Biochemist: The target is a bacterial 8-oxo-dGTP diphosphatase: MASKRPTWIPVVTAMIRKGDHVLVGKRPEGHTLAGQWEFPGGKIEIGESPEEALARELQEELGIEAEVGEIQLACTHSYPEVGILLVFFEVRFWKGEPKPVHHTELKWILPEELAKIEIPEANRRLLPKIMELLS

The starting binder is a nanobody, numbered sequentially along its chain: QVQLQESGGGLVQAGGSLRLSCAASGSISGIYSMGWYRQAPGKEREFVAAIIDDGSTKYRDSVKGRFTISRDNAKNTVYLQMNSLKPEDTAVYYCAALKWDKQYLYPYWGQGTQVTVSS

Computed backbone of the complex, before any changes:
Amino acid sequence: MASKRPTWIPVVTAMIRKGDHVLVGKRPEGHTLAGQWEFPGGKIEIGESPEEALARELQEELGIEAEVGEIQLACTHSYPEVGILLVFFEVRFWKGEPKPVHHTELKWILPEELAKIEIPEANRRLLPKIMELLS
Amino acid sequence: QVQLQESGGGLVQAGGSLRLSCAASGSISGIYSMGWYRQAPGKEREFVAAIIDDGSTKYRDSVKGRFTISRDNAKNTVYLQMNSLKPEDTAVYYCAALKWDKQYLYPYWGQGTQVTVSS
């Protein structure tokens, strides 16, 4: 089989900021890594810009109308058959109150607290960079 | 949760063939790919082959031309046809599924099936 360039699937994630705090959500029961904390986000669908995708995900997961800010970080994860491109955005302005529509719990935390909670292993590797960006 | 059930392993002489099967059940919505890894004693688990939801396939270089992965969508089952088997192919073969869970793509694993190729 001649090799083809692997498929890359883009994923957008929000660092939602209120003052010195950032919003995290607890992954629901019955999902992979249930009970671990994450930043909200999801896949970009065909026909969307990255900002449109993130706004849609934040409406679906939190019930807010977010103004998507600047890109803060881009990184990759790979499996032999597929690559994932992760793009993190800052979000400082929104209409509405974040609600745990998808997550079991939402929490506003200080950046240094990220090291003290359970987060997915892939995100743990990014933690020093994420904490630097949030400081 | 996704459950993966392998079958079809066994003992075969070099040059022979085996066909492995892996049936997926449970929460199978969102499976992006299914495939096979293998692990020989004292070695790291290594990728063998995968078939993606769009029908495309990926193979480890050392098995290209000898192994073929295929899928029966109605049964949520993937097959690994292994031809021209060599003693170096001896390993436990694990079925793997990559499944989307929101923004995360994670592997699920079967229990493994032994393939032994005698010289």

Where do they meet?

Structural biologist: The binder's CDR3 reaches into a pocket lined by target I9, V11 and I84, with charged R27, E57 and E61 nearby. CDR1 and CDR2 meet the target loop around E81. All structures and outcomes here are computed from modelled interfaces rather than measured.

Biochemist: Take S33T with K58Y.

Structural biologist: S33 hydrogen-bonds to target E81, and K58 rests against target P80. Predicted binding is essentially unchanged, so the start remains the running best. T33 keeps the hydrogen bond, while Y58 trades P80 for target P6 and E81.

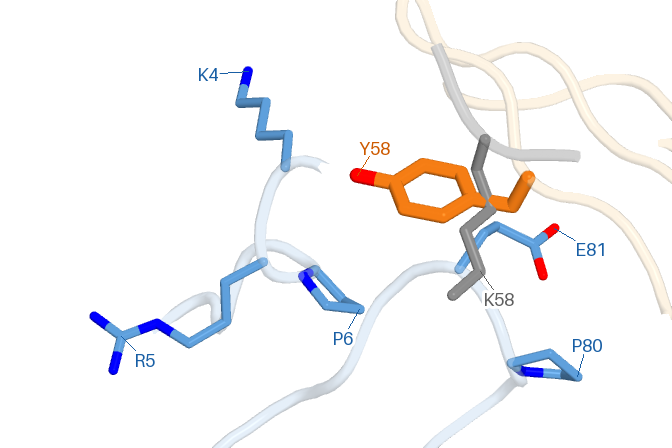
K58Y near target P6, P80 and E81, with the old side chain gray, the new orange and target residues blue. These views use one predicted model apiece and draw its polar contacts as dashes; the text goes by what most predictions agree on, which may be fewer bonds.

Biochemist: What about K102G and Y106V?

Structural biologist: K102 forms salt bridges with target E57 and E61; Y106 touches target T32 and L33. The prediction is level, and neither replacement is kept. The bridges vanish and V106 retains only T32, suggesting that the lost contacts are dispensable.

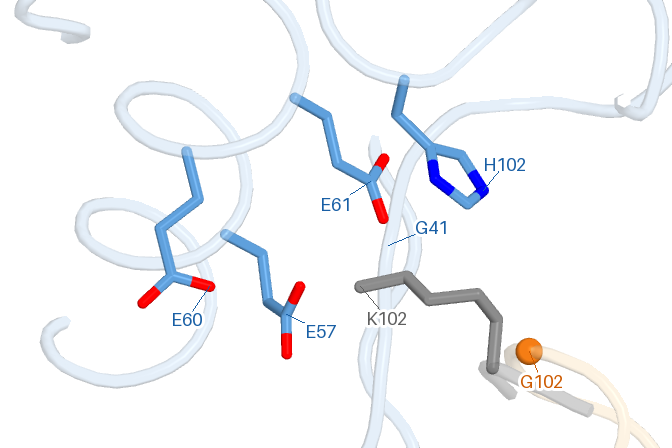
K102G near target E57, E61 and H102.

Biochemist: L105S with Y106F?

Structural biologist: L105 lies against target Y79 and I84, its backbone hydrogen-bonding to Y79; Y106 covers target T32 and L33. The predicted loss is large, with no reliable placement of the binder. Serine probably gives up important hydrophobic packing, though its effect isn't isolated.

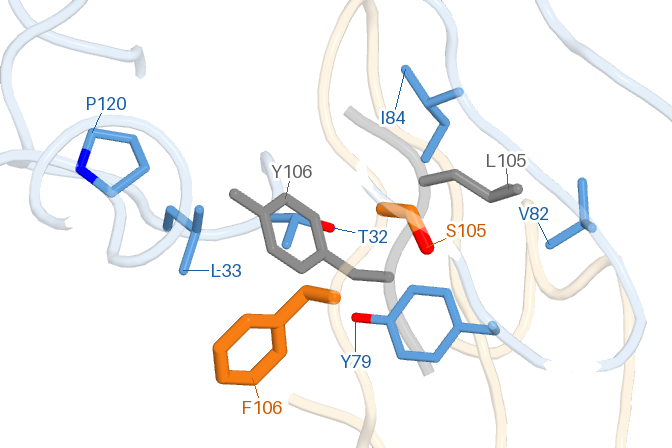
L105S and Y106F near target T32, L33, Y79 and I84.

Biochemist: And Y32S with Q103G?

Structural biologist: Binder Y32 touches target I9 and V82; Q103 meets target V11, G41 and G42 and hydrogen-bonds to F39's backbone. This candidate comes out far behind in the prediction. S32 keeps only V82, glycine cannot reach F39, and the binder shifts, breaking D101's salt bridge with target R27. The larger side chains may hold it in register.

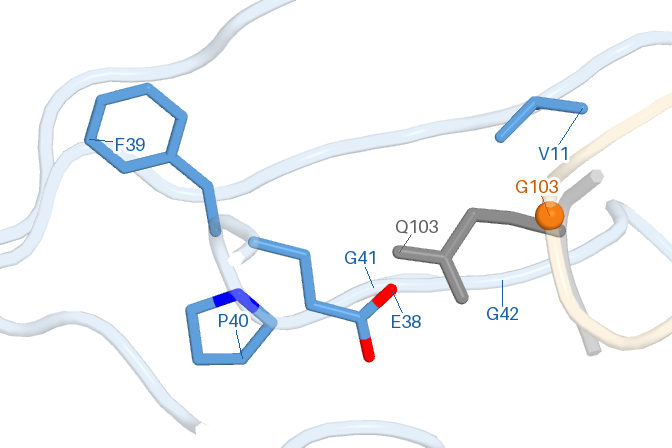
Q103G near target V11, F39 and G41.

Biochemist: How about A50K and L105Y?

Structural biologist: A50 sits against target E81, and L105 against target Y79 and I84. The calculation strongly disfavors the pair and gives no trustworthy pose. Either larger side chain might crowd the interface, even though lysine complements E81's charge.

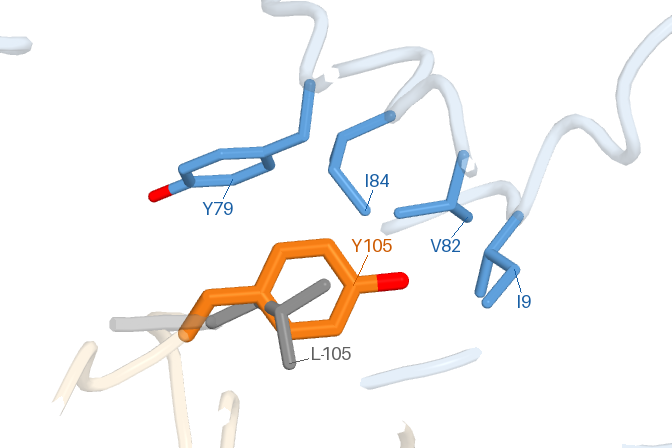
L105Y laid onto the starting pose, near target Y79, V82 and I84.

Biochemist: S33K, W100D, Q103V and L105V together?

Structural biologist: W100 contacts target I9, V11, K43 and I84; the others hydrogen-bond to target E81, F39 and Y79, respectively. This is a much poorer predicted binder, without a dependable pose. Burying aspartate among hydrophobic residues is one plausible cause.

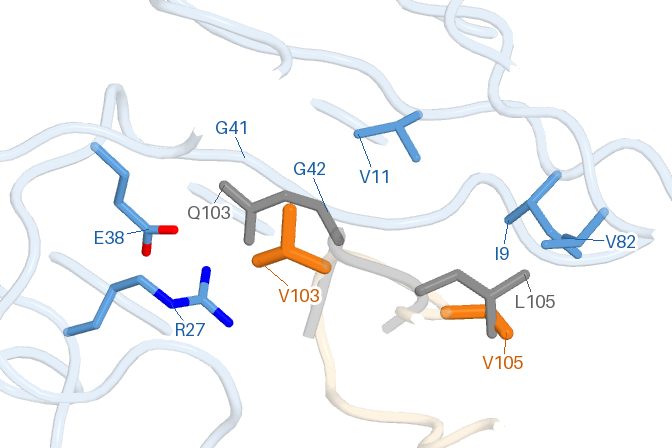
Q103V and L105V near target V11, G41 and V82.

Biochemist: What do S33N and Y106P do?

Structural biologist: S33 bonds to target E81, and Y106 leans on target T32 and L33. The modelled interface deteriorates sharply, leaving the contacts uncertain. Proline may distort CDR3, but asparagine could also contribute.

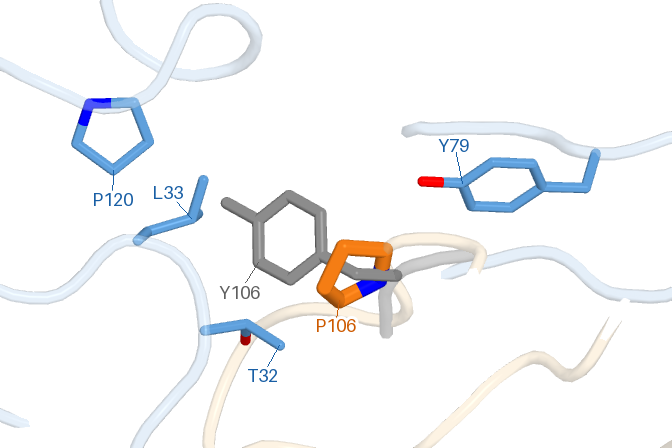
Y106P near target T32 and L33.

Biochemist: L98E with L105V?

Structural biologist: Both leucines touch target Y79, and L98 also meets target E81. There is a large predicted loss and no settled pose. Glutamate could repel E81, while shorter valine may pack less well.

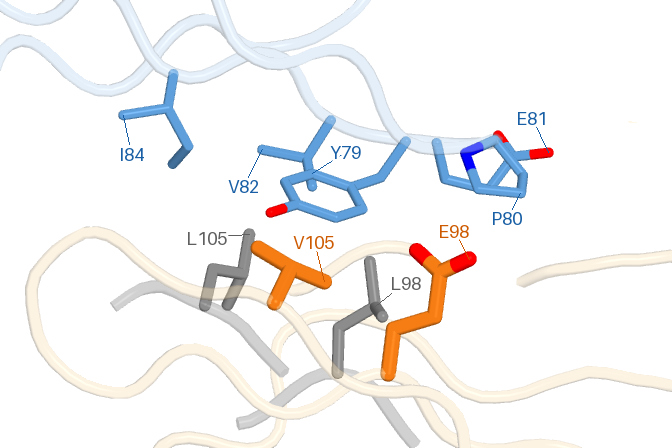
L98E and L105V near target Y79, E81 and I84.

Biochemist: And I52Y with W100F?

Structural biologist: I52 touches target E81, and W100 occupies the hydrophobic pocket. The pair brings a predicted gain and becomes the running best. F100 keeps tryptophan's partners, while Y52 reaches target R5 and hydrogen-bonds to E81's backbone. Binder Y37 takes over from S33 in bonding to E81. This reorganized grip may explain the gain, though neither replacement is isolated.

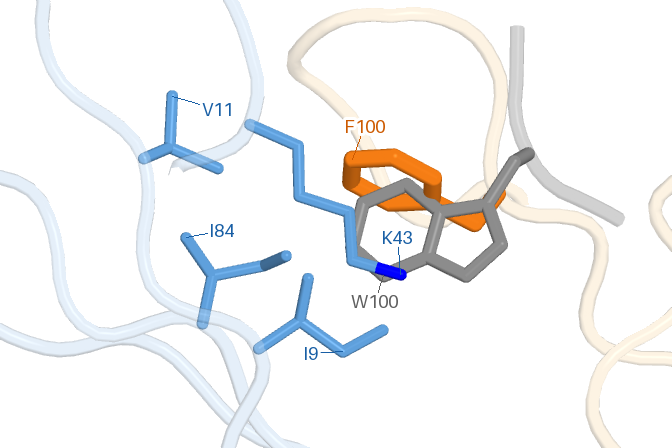
W100F near target I9, V11, K43 and I84.

Biochemist: S56N with L105Y?

Structural biologist: S56 grazes the target's N-terminal segment; L105 now contacts target Y79, V82, G83 and I84. The candidate falls far behind in the prediction and cannot be placed reliably. Again, tyrosine may be too bulky at 105.

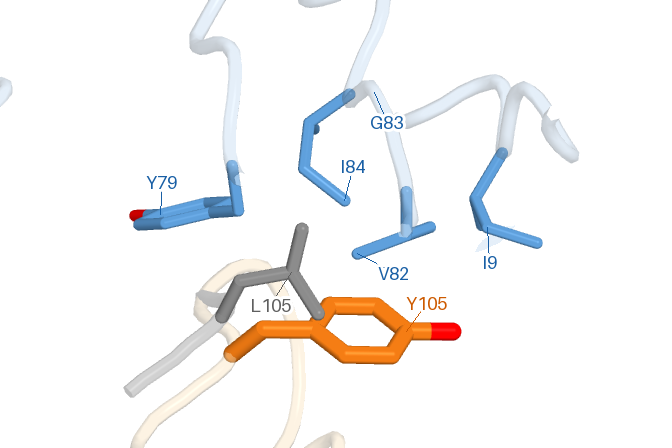
L105Y near target Y79, V82, G83 and I84.

Biochemist: What about Y52F, S56T, F100W and Y106V?

Structural biologist: Y52 bonds to target E81, S56 skims the N-terminal segment, F100 sits in the pocket, and Y106 meets target T32 and L33. The predicted loss is large. F52 loses the hydrogen bond, T56 makes no stable contact, W100 misses target V11, and V106 only brushes its partners. These losses may add up.

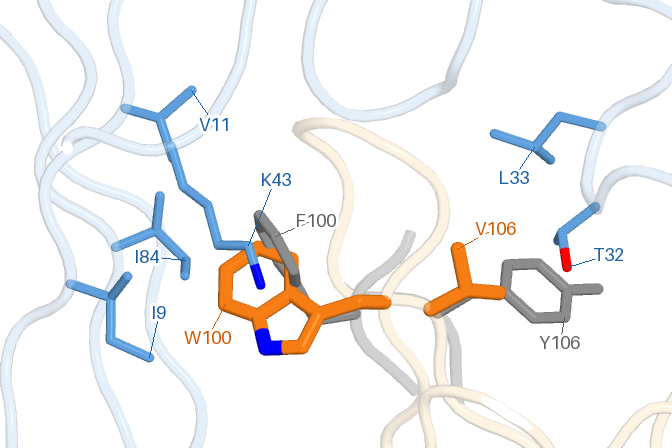
F100W and Y106V near target I9, V11, T32 and L33.

Biochemist: S56W and L105M?

Structural biologist: S56 lies loosely by target K4 and R5, and L105 nestles between target Y79 and I84. The calculation heavily disfavors this candidate. W56 rests on K4 and R5, and binder D54 gains a salt bridge, but M105 loses target G83 and I84. Leucine's branched shape may matter, although the contacts don't fully explain so large a loss.

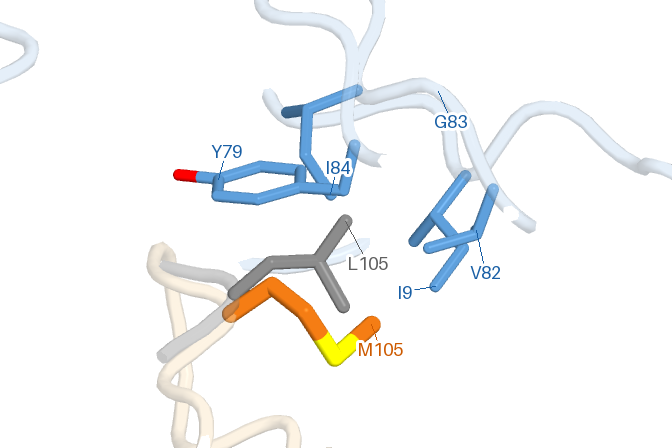
L105M near target Y79, V82, G83 and I84.

Biochemist: And just Y52F with F100W?

Structural biologist: Y52 contacts target R5 and E81, and F100 the pocket. The modelled interface deteriorates, though less than with S56T and Y106V included. W100 keeps the same pocket partners, whereas F52 loses R5 and the bond to E81's backbone. That suggests a role for tyrosine's hydroxyl, without excluding a preference for phenylalanine at 100.

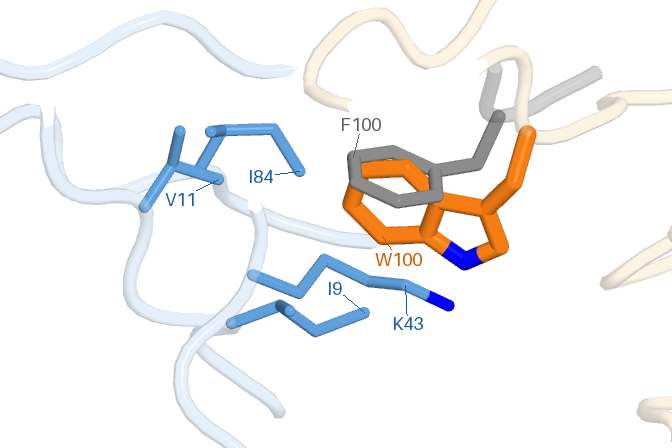
F100W near target I9, V11, K43 and I84.

Biochemist: D101S with Q103W?

Structural biologist: D101 forms a salt bridge with target R27 and hydrogen bonds with H31 and T32; Q103 bonds to target F39's backbone. The result is a far poorer predicted binder with no credible pose. Serine removes the charge pairing, and tryptophan may overfill glutamine's space.

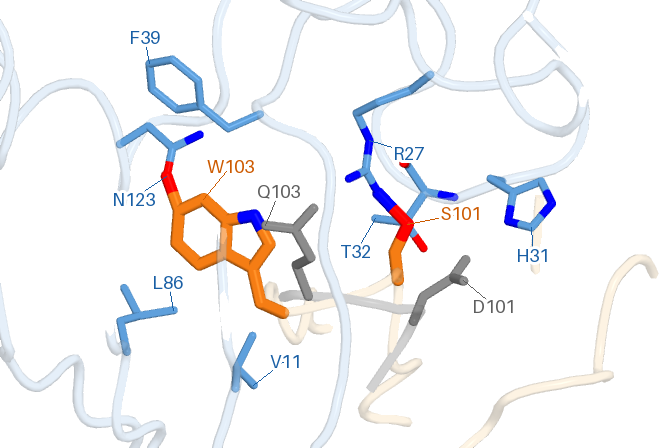
D101S and Q103W near target R27, H31, T32 and F39.

Biochemist: How about Q103T and L105Y?

Structural biologist: Q103 reaches target V11, F39 and G41, while L105 sits by target Y79 and I84. A large predicted loss follows, with the placement unresolved. Threonine may be too short to reach F39, but every candidate containing L105Y fares similarly, so threonine's share is unclear.

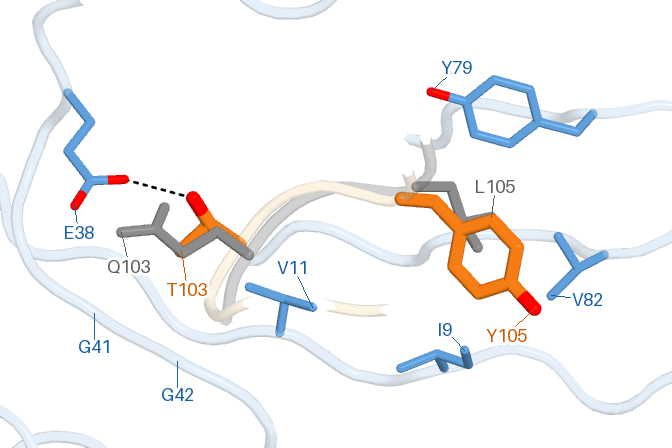
Q103T and L105Y near target V11, G41, Y79 and V82.

Biochemist: S33T with Y106T?

Structural biologist: S33 now only grazes target E81, and Y106 lies against target T32 and L33. This candidate comes out ahead in the prediction and becomes the running best. T33 presses against E81, T106 makes only light contact, and binder Q103 gains a hydrogen bond to target T13. The extra methyl at 33 may help, but S33T with K58Y made no difference earlier, so the cause is uncertain.

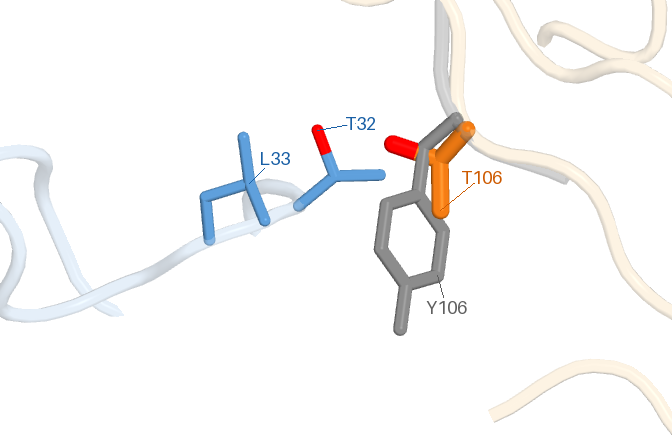
Y106T near target T32 and L33.

Biochemist: What about D53S, T57I, K58Y and K99L?

Structural biologist: D53 has no stable contact, T57 pairs backbone to backbone with target K4, K58 touches target E81, and K99 touches target T32. The modelled interface improves, and all four are kept. Y58 adds target K4 and P6, the other three positions keep their previous roles, and binder D54 loses a salt bridge to K4. Broader aromatic packing is a plausible reason, but no replacement can take sole credit.

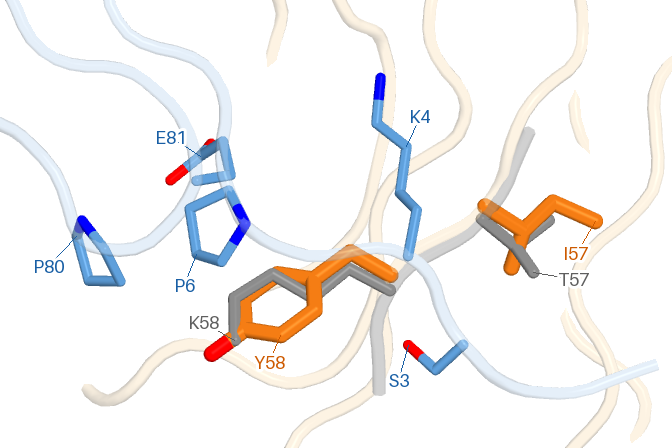
K58Y and T57I near target K4, P6 and E81.

Biochemist: Which design is best overall?

Structural biologist: That candidate, a far better predicted binder than the start. It carries S33T, I52Y, D53S, T57I, K58Y, K99L, W100F and Y106T: QVQLQESGGGLVQAGGSLRLSCAASGSISGIYTMGWYRQAPGKEREFVAAIYSDGSIYYRDSVKGRFTISRDNAKNTVYLQMNSLKPEDTAVYYCAALLFDKQYLTPYWGQGTQVTVSS

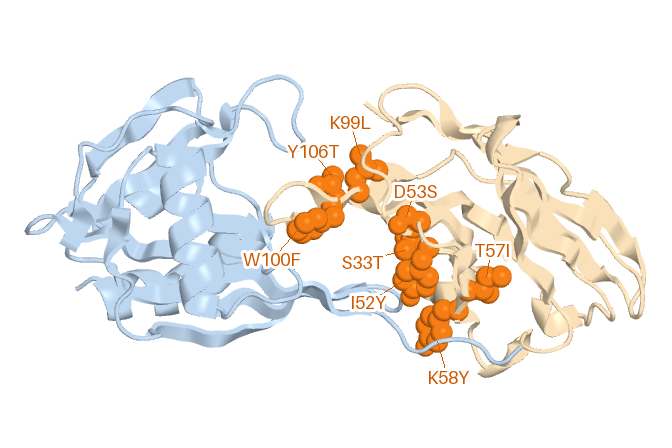
The final complex, with the target pale blue, the binder pale orange and side chains differing from the start as orange spheres.

Biochemist: So what does this target want from a binder?

Structural biologist: The predictions favor a CDR3 combining fitted hydrophobic side chains with polar anchors: an aromatic at 100 against target I9, V11 and I84, leucines at 98 and 105 beside target Y79, aspartate at 101 for target R27, and glutamine at 103 for target F39's backbone. Binder Y104 hydrogen-bonds to target N123, but is never varied. Outside CDR3, the favored combination has threonine at 33 and tyrosines at 52 and 58, gripping target E81 and the N-terminal segment.

The salt bridges from binder K102 appear optional, and 106 can accept a smaller side chain such as threonine. Every candidate replacing binder Q103 or L105 is strongly disfavored, as are those with an acid at 98 or 100, or proline at 106. Those replacements always come with others, so their individual costs are inferred, but the predictions favor avoiding them.